Side-chain swaps in a minibinder against a bacterial SRPBCC family protein

A phenylalanine on a target loop, flanked by helices bearing further aromatic and aliphatic side chains, was the most distinctive residue of this site. The target was a bacterial SRPBCC family protein, possibly a single domain of it, and the binder was a helical protein of 72 residues. All structures and outcomes here are a structural model's predictions, plausible but untested by experiment.

Target sequence: MAISTITAVLPWDVRSVWNTVTSVRDYTWRSDLERTESLNERQFVEYTKKGYATTFTITASEPYRRWEFDMENSSMSGHWTGIFSSKGEGTEICFTEEVRAKRFFLKPFIKRYLKTQQARFVADLEAELRRLYGGVSCHR

Starting binder sequence: MKGKSPEFKAEVHRLSRQHLKKFLAGDPDAFVPLDKLMRYMKEKGGMTQKEIDEALLPELKEVDAELEAEAN

The two are predicted to dock like this:
């Protein structure tokens, strides 16, 4: 079991951040993905550029505060917890990923993989929020 | 890699480095070609999963050490 957490303070309101993160049908801003596919109300699939599929099952949704899902693919399984809180006019995020590698040779390095993936996610998220709400992010 | 031809060993070494470097960079597109490499090692190389793990772990450690040295 590898655990990795990323935190950030984003200069957009919690509703904007939450809606961007949880709109799984609109993940075109994710630099690691080709597309997503909804399976039902609680499950979706992410496909990478080369077609690598990961299945997600939403396990908790507390709007604007907490979102959780399980994840599964051929290389790993895990659980993701996203905590959102207002901080001034912005949002503090705390995203935790708990992952078990299914392939023995990956086990010593899975945390490094997760850390890099988390950084990419937050960078992509920040870029999308700036695209969507750029004038809003300058509010005082 | 006991009993494998030099050509097989060289191909595994070359491909593993390429794809494991992508894995360490957090690129999920590393997994499709890694799955293909493991299939090649099973089908062409006659390797068990245990043998594959024993062959790929040192390659991953070597790439990781090289990337850490480059980052410093």
């Amino acid at each position: 079991m590898a655990i990795s957490t990323i935190t950030a303070v984003l200069p957009w309101d919690v509703r904007s951040v939450w809606n961007t993160v949880t709109s799984v049908r609109d993940y075109t801003w994710r630099s690691d993905l080709e597309r997503t596919e909804s399976l039902n109300e609680r499950q979706f699939v992410e496909y990478t550029k080369k077609g690598y599929a990961t299945t997600f099952t939403i396990t908790a949704s507390e709007p604007y505060r907490r979102w959780e899902f399980d994840m599964e693919n051929s290389s790993m399984s895990g659980h993701w917890t996203g905590i959102f809180s207002s901080k001034g006019e912005g949002t503090e995020i705390c995203f935790t990923e708990e992952v078990r590698a299914k392939r023995f040779f990956l086990k010593p390095f899975i945390k490094r993989y997760l850390k890099t993936q988390q950084a990419r996610f937050v960078a992509d998220l920040e870029a999308e929020l700036r695209r969507l709400y750029g004038g809003v992010s300058c509010h005082r | 890699m006991k009993g494998k031809s030099p050509e097989f060993k060289a191909e595994v070494h070359r491909l593993s480095r390429q794809h494991l470097k992508k894995f360490l960079a957090g690129d999920p597109d590393a997994f499709v070609p890694l799955d293909k490499l493991m299939r090649y090692m099973k089908e062409k190389g006659g390797m068990t999963q245990k043998e594959i793990d024993e062959a790929l772990l040192p390659e991953l450690k070597e790439v990781d050490a090289e990337l850490e040295a480059e980052a410093n």

That phenylalanine, Phe109, lay with the target's Phe104, Phe105 and Leu106 against the binder's first and third helices. The binder's second helix reached the target's Thr48, Lys50, Tyr52 and Met76. Each round altered the best design so far and was judged against it.

In the first round, K61L improved the modelled interface. Binder Lys61, in the third helix, had rested against target Phe109, and leucine kept that contact. A branched, uncharged side chain probably suited the aromatic ring better than a flexible, charged one. The swap was carried forward.

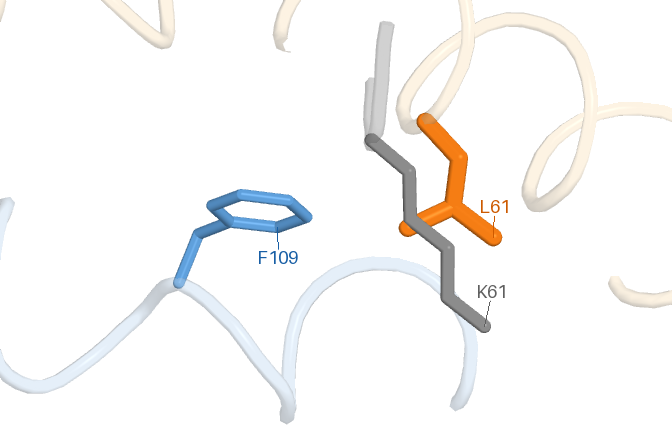
K61L beside target Phe109, with the old side chain in gray, the new one in orange and the target in blue. Dashes in these pictures mark polar contacts in a single prediction; the text counts only contacts that most of the models share.

The second round combined D29L with L57I and was predicted to weaken binding greatly. Binder Asp29, in the second helix, had hydrogen-bonded to target Thr48 and the backbone of Lys50, whereas leucine merely touched Lys49. Binder Ile57 kept target Phe105 and added Phe104. The lost hydrogen bonds were the likelier cause, although the swaps were not separated.

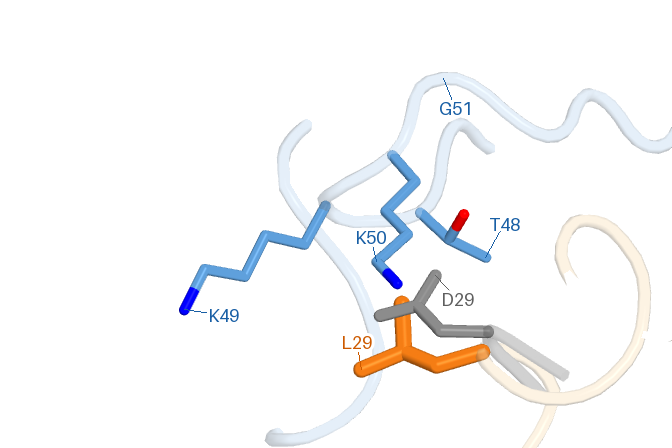
D29L with target Thr48, Lys49, Lys50 and Gly51.

D27E and D64G, paired in the third round, underperformed in silico. Binder position 27, in a loop, only grazed the target with either acid. Glycine at 64 gave up the aspartate's contact with target Phe109 and its salt bridge to Arg112, and may have loosened the third helix. A new bridge from binder Glu68 to Arg112 evidently did not compensate.

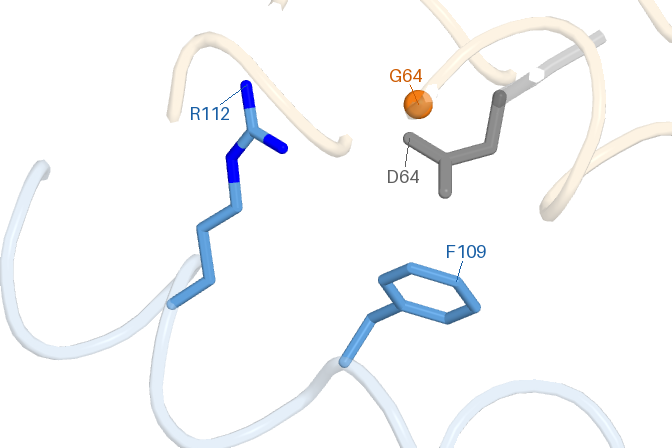
D64G with target Phe109 and Arg112.

In the fourth round, L57G was predicted to be tolerated, though without gain, and was not kept. Binder Leu57 had lain against target Phe105, which glycine scarcely reached, while binder Leu60 picked up target Leu106. The side chain at 57 thus seemed dispensable.

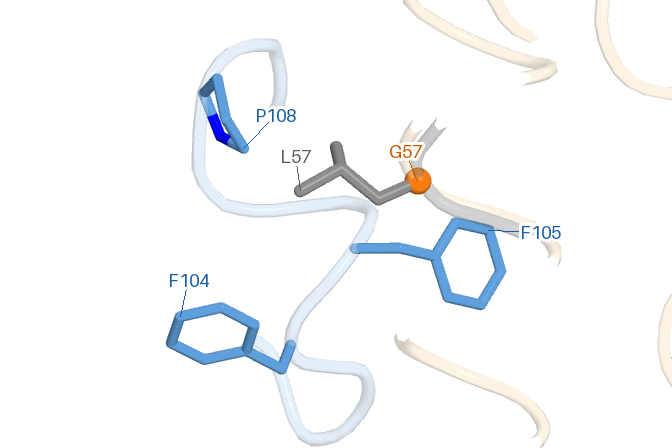
L57G with target Phe104, Phe105 and Pro108.

The modelled interface deteriorated with D35T in the fifth round. Binder Asp35, in the second helix, had hydrogen-bonded to target Ser74, but threonine made no lasting contact. Losing that bond may have mattered, as may the poor fit of a β-branched residue in a helix.

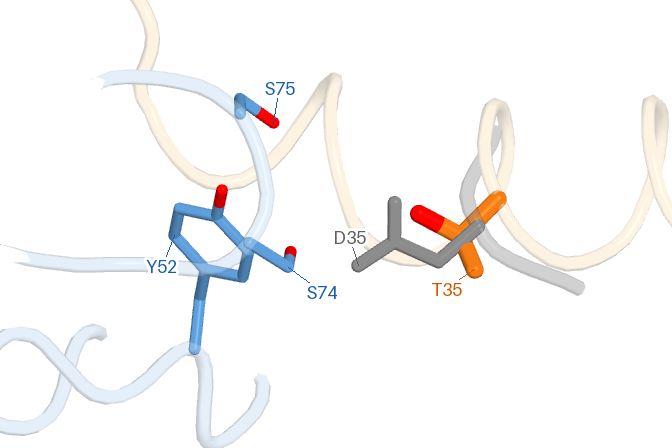
D35T with target Tyr52, Ser74 and Ser75.

The sixth round introduced G26Y, which was predicted to be damaging. The binder loop kept its backbone hydrogen bond to target Gln117, and the tyrosine added contacts with Arg112, Tyr113 and Thr116. These did not explain the decline; the loop may have needed a backbone shape that glycine adopts more easily.

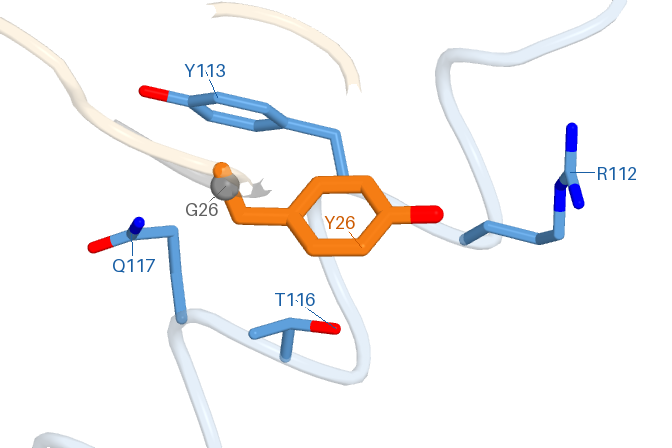
G26Y with target Arg112, Tyr113, Thr116 and Gln117.

D53V, in the seventh round, underperformed severely in silico. Binder Asp53, in the third helix, had sat against target Phe104, next to the positively charged Arg103. The valine variant could not be placed reliably on the target, so any explanation was tentative, but the missing negative charge was a candidate.

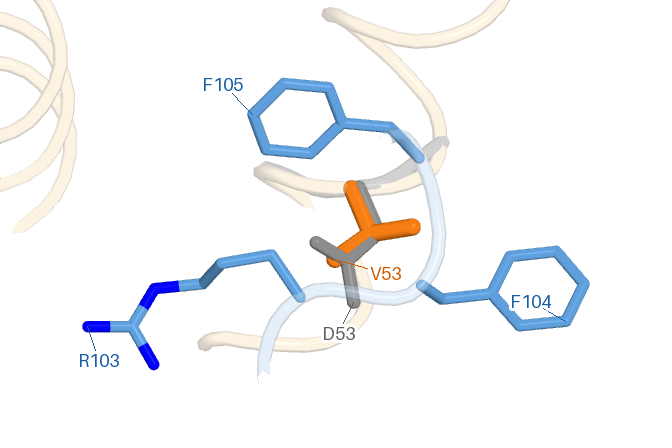
D53V laid onto the earlier design's pose, with target Arg103, Phe104 and Phe105.

With F31V in the eighth round, the modelled interface deteriorated sharply. Binder Phe31, in the second helix, had spanned target Tyr52, Ser75, Met76 and Tyr113. Valine reached only Tyr52, and binder Phe23 also lost target Phe109. The large ring apparently filled a space that a small hydrophobic group could not.

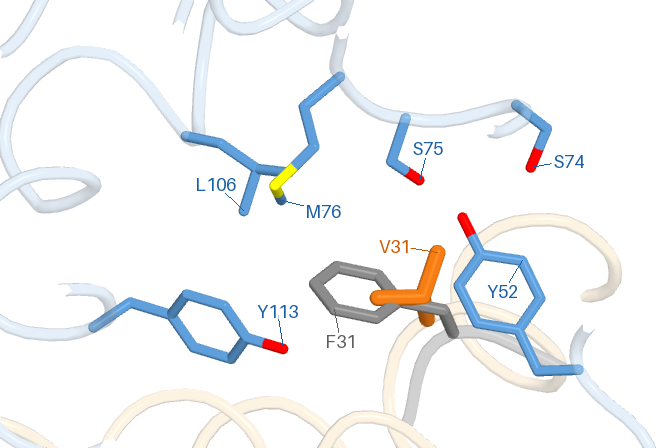
F31V with target Tyr52, Ser75, Met76 and Tyr113.

The ninth round tested D53W, which was predicted to weaken binding. Tryptophan extended the aspartate's contact with target Phe104 to Arg103 and Phe105. Since both a small and a large hydrophobic residue had fared worse than aspartate, charge or polarity seemed more valuable here than added surface.

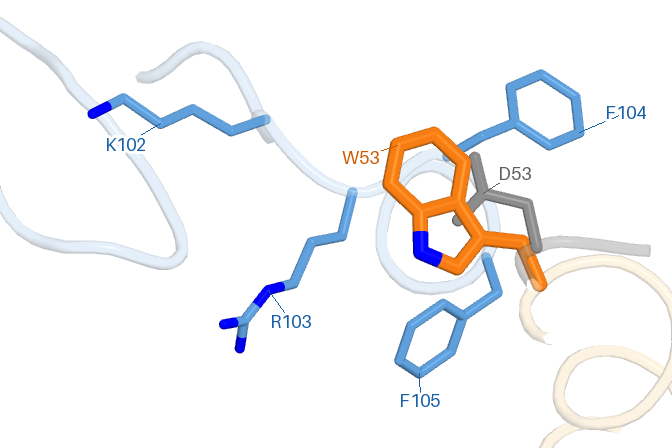
D53W with target Arg103, Phe104 and Phe105.

M38F and L60Q together left the modelled interface about as good in the tenth round, and neither was retained. At binder position 38, in the second helix, phenylalanine kept the methionine's contact with target Phe105 but lost Arg103. Glutamine at 60 lay against target Phe105 and Phe109 as leucine had, suggesting some tolerance of polarity there.

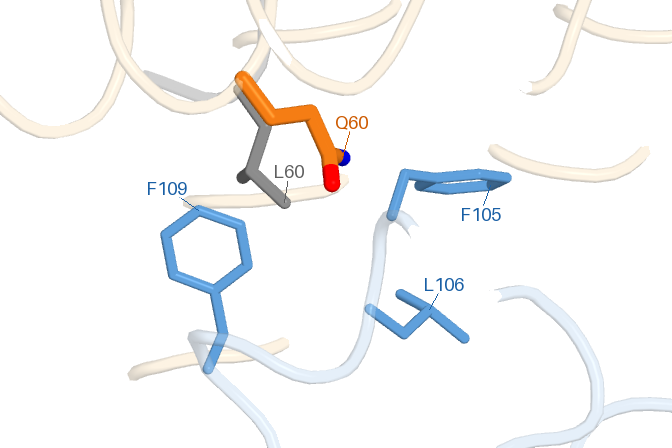
L60Q with target Phe105, Leu106 and Phe109.

In the eleventh round, F31S with Q49H was predicted to be highly damaging. Binder Ser31, like the earlier valine, retained only target Tyr52, and binder Phe23 again lost target Phe109. Histidine at 49, in the third helix, met target Arg103 more fully than glutamine had. The resemblance to F31V pointed to the missing ring as the main cause.

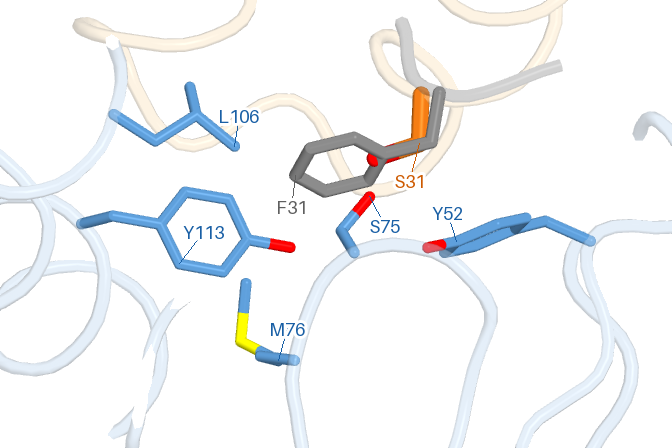
F31S with target Tyr52, Ser75, Met76 and Tyr113.

The twelfth round joined L20M and L24R in the first helix, and the pair outperformed the best design so far in silico. Binder position 20 shifted from target Phe105 to Phe109, while position 24 left Phe109 and brought a like charge near target Arg112, ordinarily a liability. Elsewhere, binder Leu34 gained target Phe105 and Leu106, the backbone of binder Ala25 bonded to target Arg120, and binder Asp35 lost its bond to target Ser74. This rearrangement may have supplied the benefit, but neither swap could be credited alone. Both were carried forward.

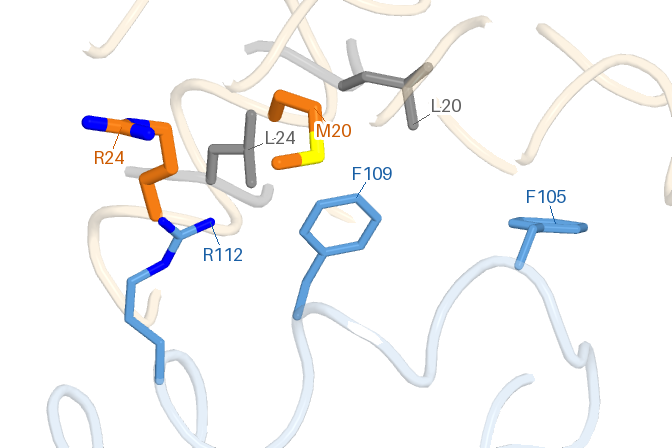
L20M and L24R with target Phe105, Phe109 and Arg112.

L60F made no appreciable difference in silico in the thirteenth round and was set aside. The binder's new ring touched target Phe105 and Phe109, just as leucine had, so its extra bulk apparently offered little.

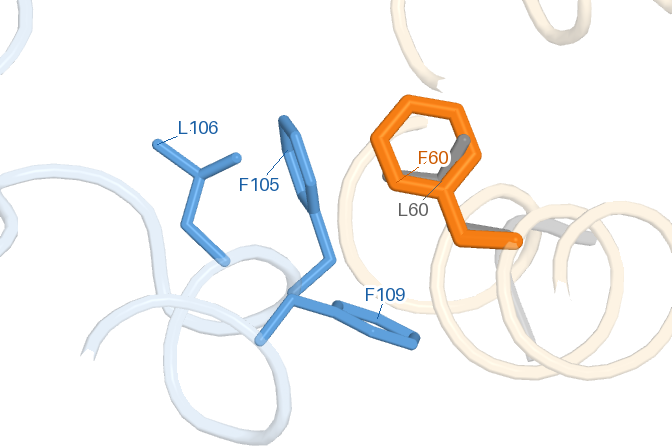
L60F with target Phe105, Leu106 and Phe109.

The fourteenth round, D29E with L61F, was predicted to be neutral, and the pair was not adopted. Binder Glu29 preserved the hydrogen bonds to target Thr48 and the Lys50 backbone, adding one to the Lys49 backbone. Binder Phe61 kept target Phe109 and also reached Pro108. Set beside D29L, this supported a need for hydrogen-bond acceptors at 29, with some latitude in length.

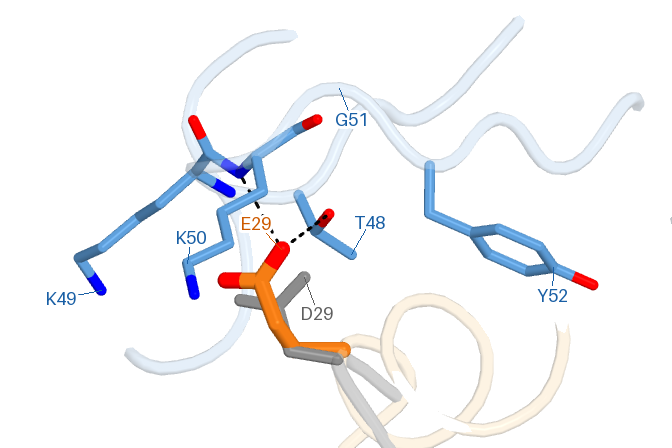
D29E with target Thr48, Lys49, Lys50 and Tyr52.

L56F and D64E, in the fifteenth round, were predicted to weaken binding. Both preserved their contacts: binder position 56 with target Phe105, and position 64 with Phe109 and, through a salt bridge, Arg112. However, binder Asp53 lost the salt bridge to target Arg103 and the contact with Phe105 that it had by then acquired. The larger side chains may have nudged the third helix aside.

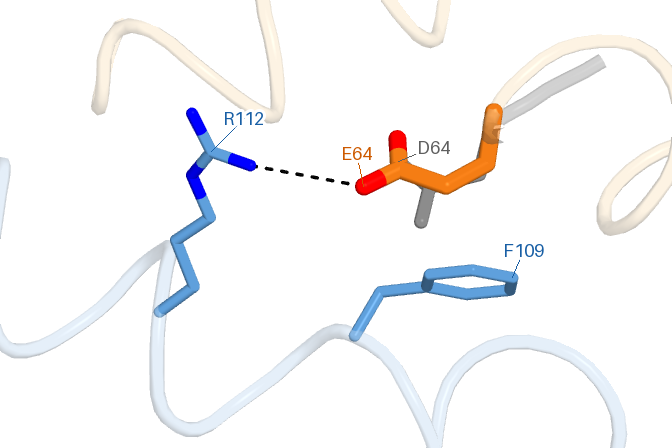
D64E with target Phe109 and Arg112.

The modelled interface deteriorated in the sixteenth round under L60Y and L61I. Binder Tyr60 still met target Phe105 and Phe109, but Ile61 only brushed the Phe109 ring that leucine had lain against. As phenylalanine had been tolerated at 60, either the added hydroxyl or the poorer reach of isoleucine could have been responsible.

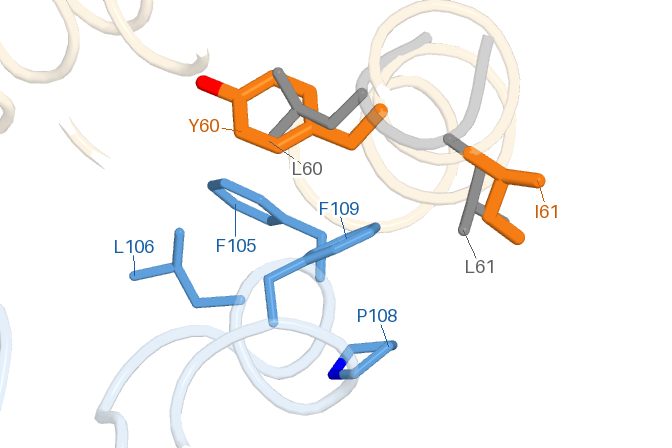
L60Y and L61I with target Phe105, Leu106, Pro108 and Phe109.

In the seventeenth round, D53L with L60P underperformed drastically in silico, and no dependable binding arrangement emerged. Leucine removed the binder carboxylate that had paired with target Arg103, while proline probably disrupted the third helix where it faced target Phe105 and Phe109. Either swap might have sufficed.

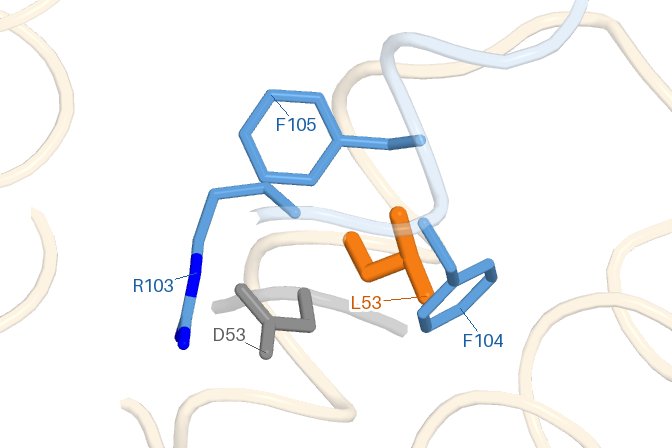
D53L laid onto the earlier design's pose, with target Arg103, Phe104 and Phe105.

The best design overall was that of the twelfth round, carrying L20M, L24R and K61L. It far outperformed the starting binder in silico, and its interface was modelled with confidence.

Final binder sequence: MKGKSPEFKAEVHRLSRQHMKKFRAGDPDAFVPLDKLMRYMKEKGGMTQKEIDEALLPELLEVDAELEAEAN

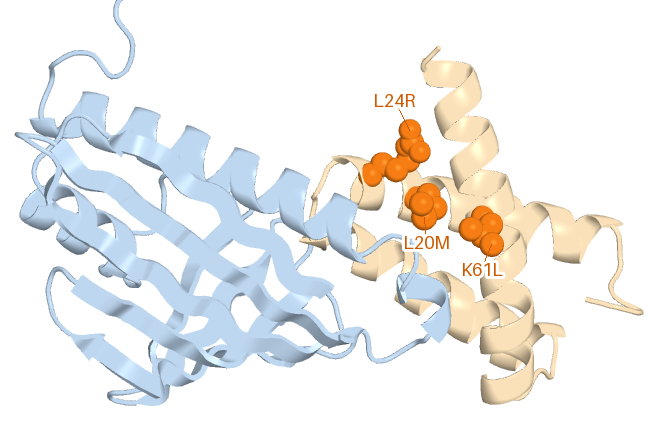
The whole final complex, with the target in pale blue, the binder in pale orange and the side chains that differ from the start as orange spheres.

The predictions favored a binder that covered the target's Phe105 and Phe109 with nonpolar side chains and kept a large aromatic residue at binder position 31, against target Tyr52, Met76 and Tyr113. Leucine was preferred to lysine at binder position 61, and Met20 with Arg24 was advantageous as a pair. Binder Phe23 also lay across the hydrophobic patch, though it was never varied. Around this core, the predictions favored acidic binder residues: aspartate or glutamate at 29 for target Thr48 and the Lys50 backbone, aspartate at 53 near Arg103 and, less certainly, aspartate at 64 for Arg112. Glycine at 26 and aspartate at 35 were better left in place, whereas positions 57 and 60 allowed some variation. The swaps to avoid, by these predictions, were small side chains at 31, hydrophobic replacements for the acids, tyrosine in the loop at 26 and probably proline within the third helix.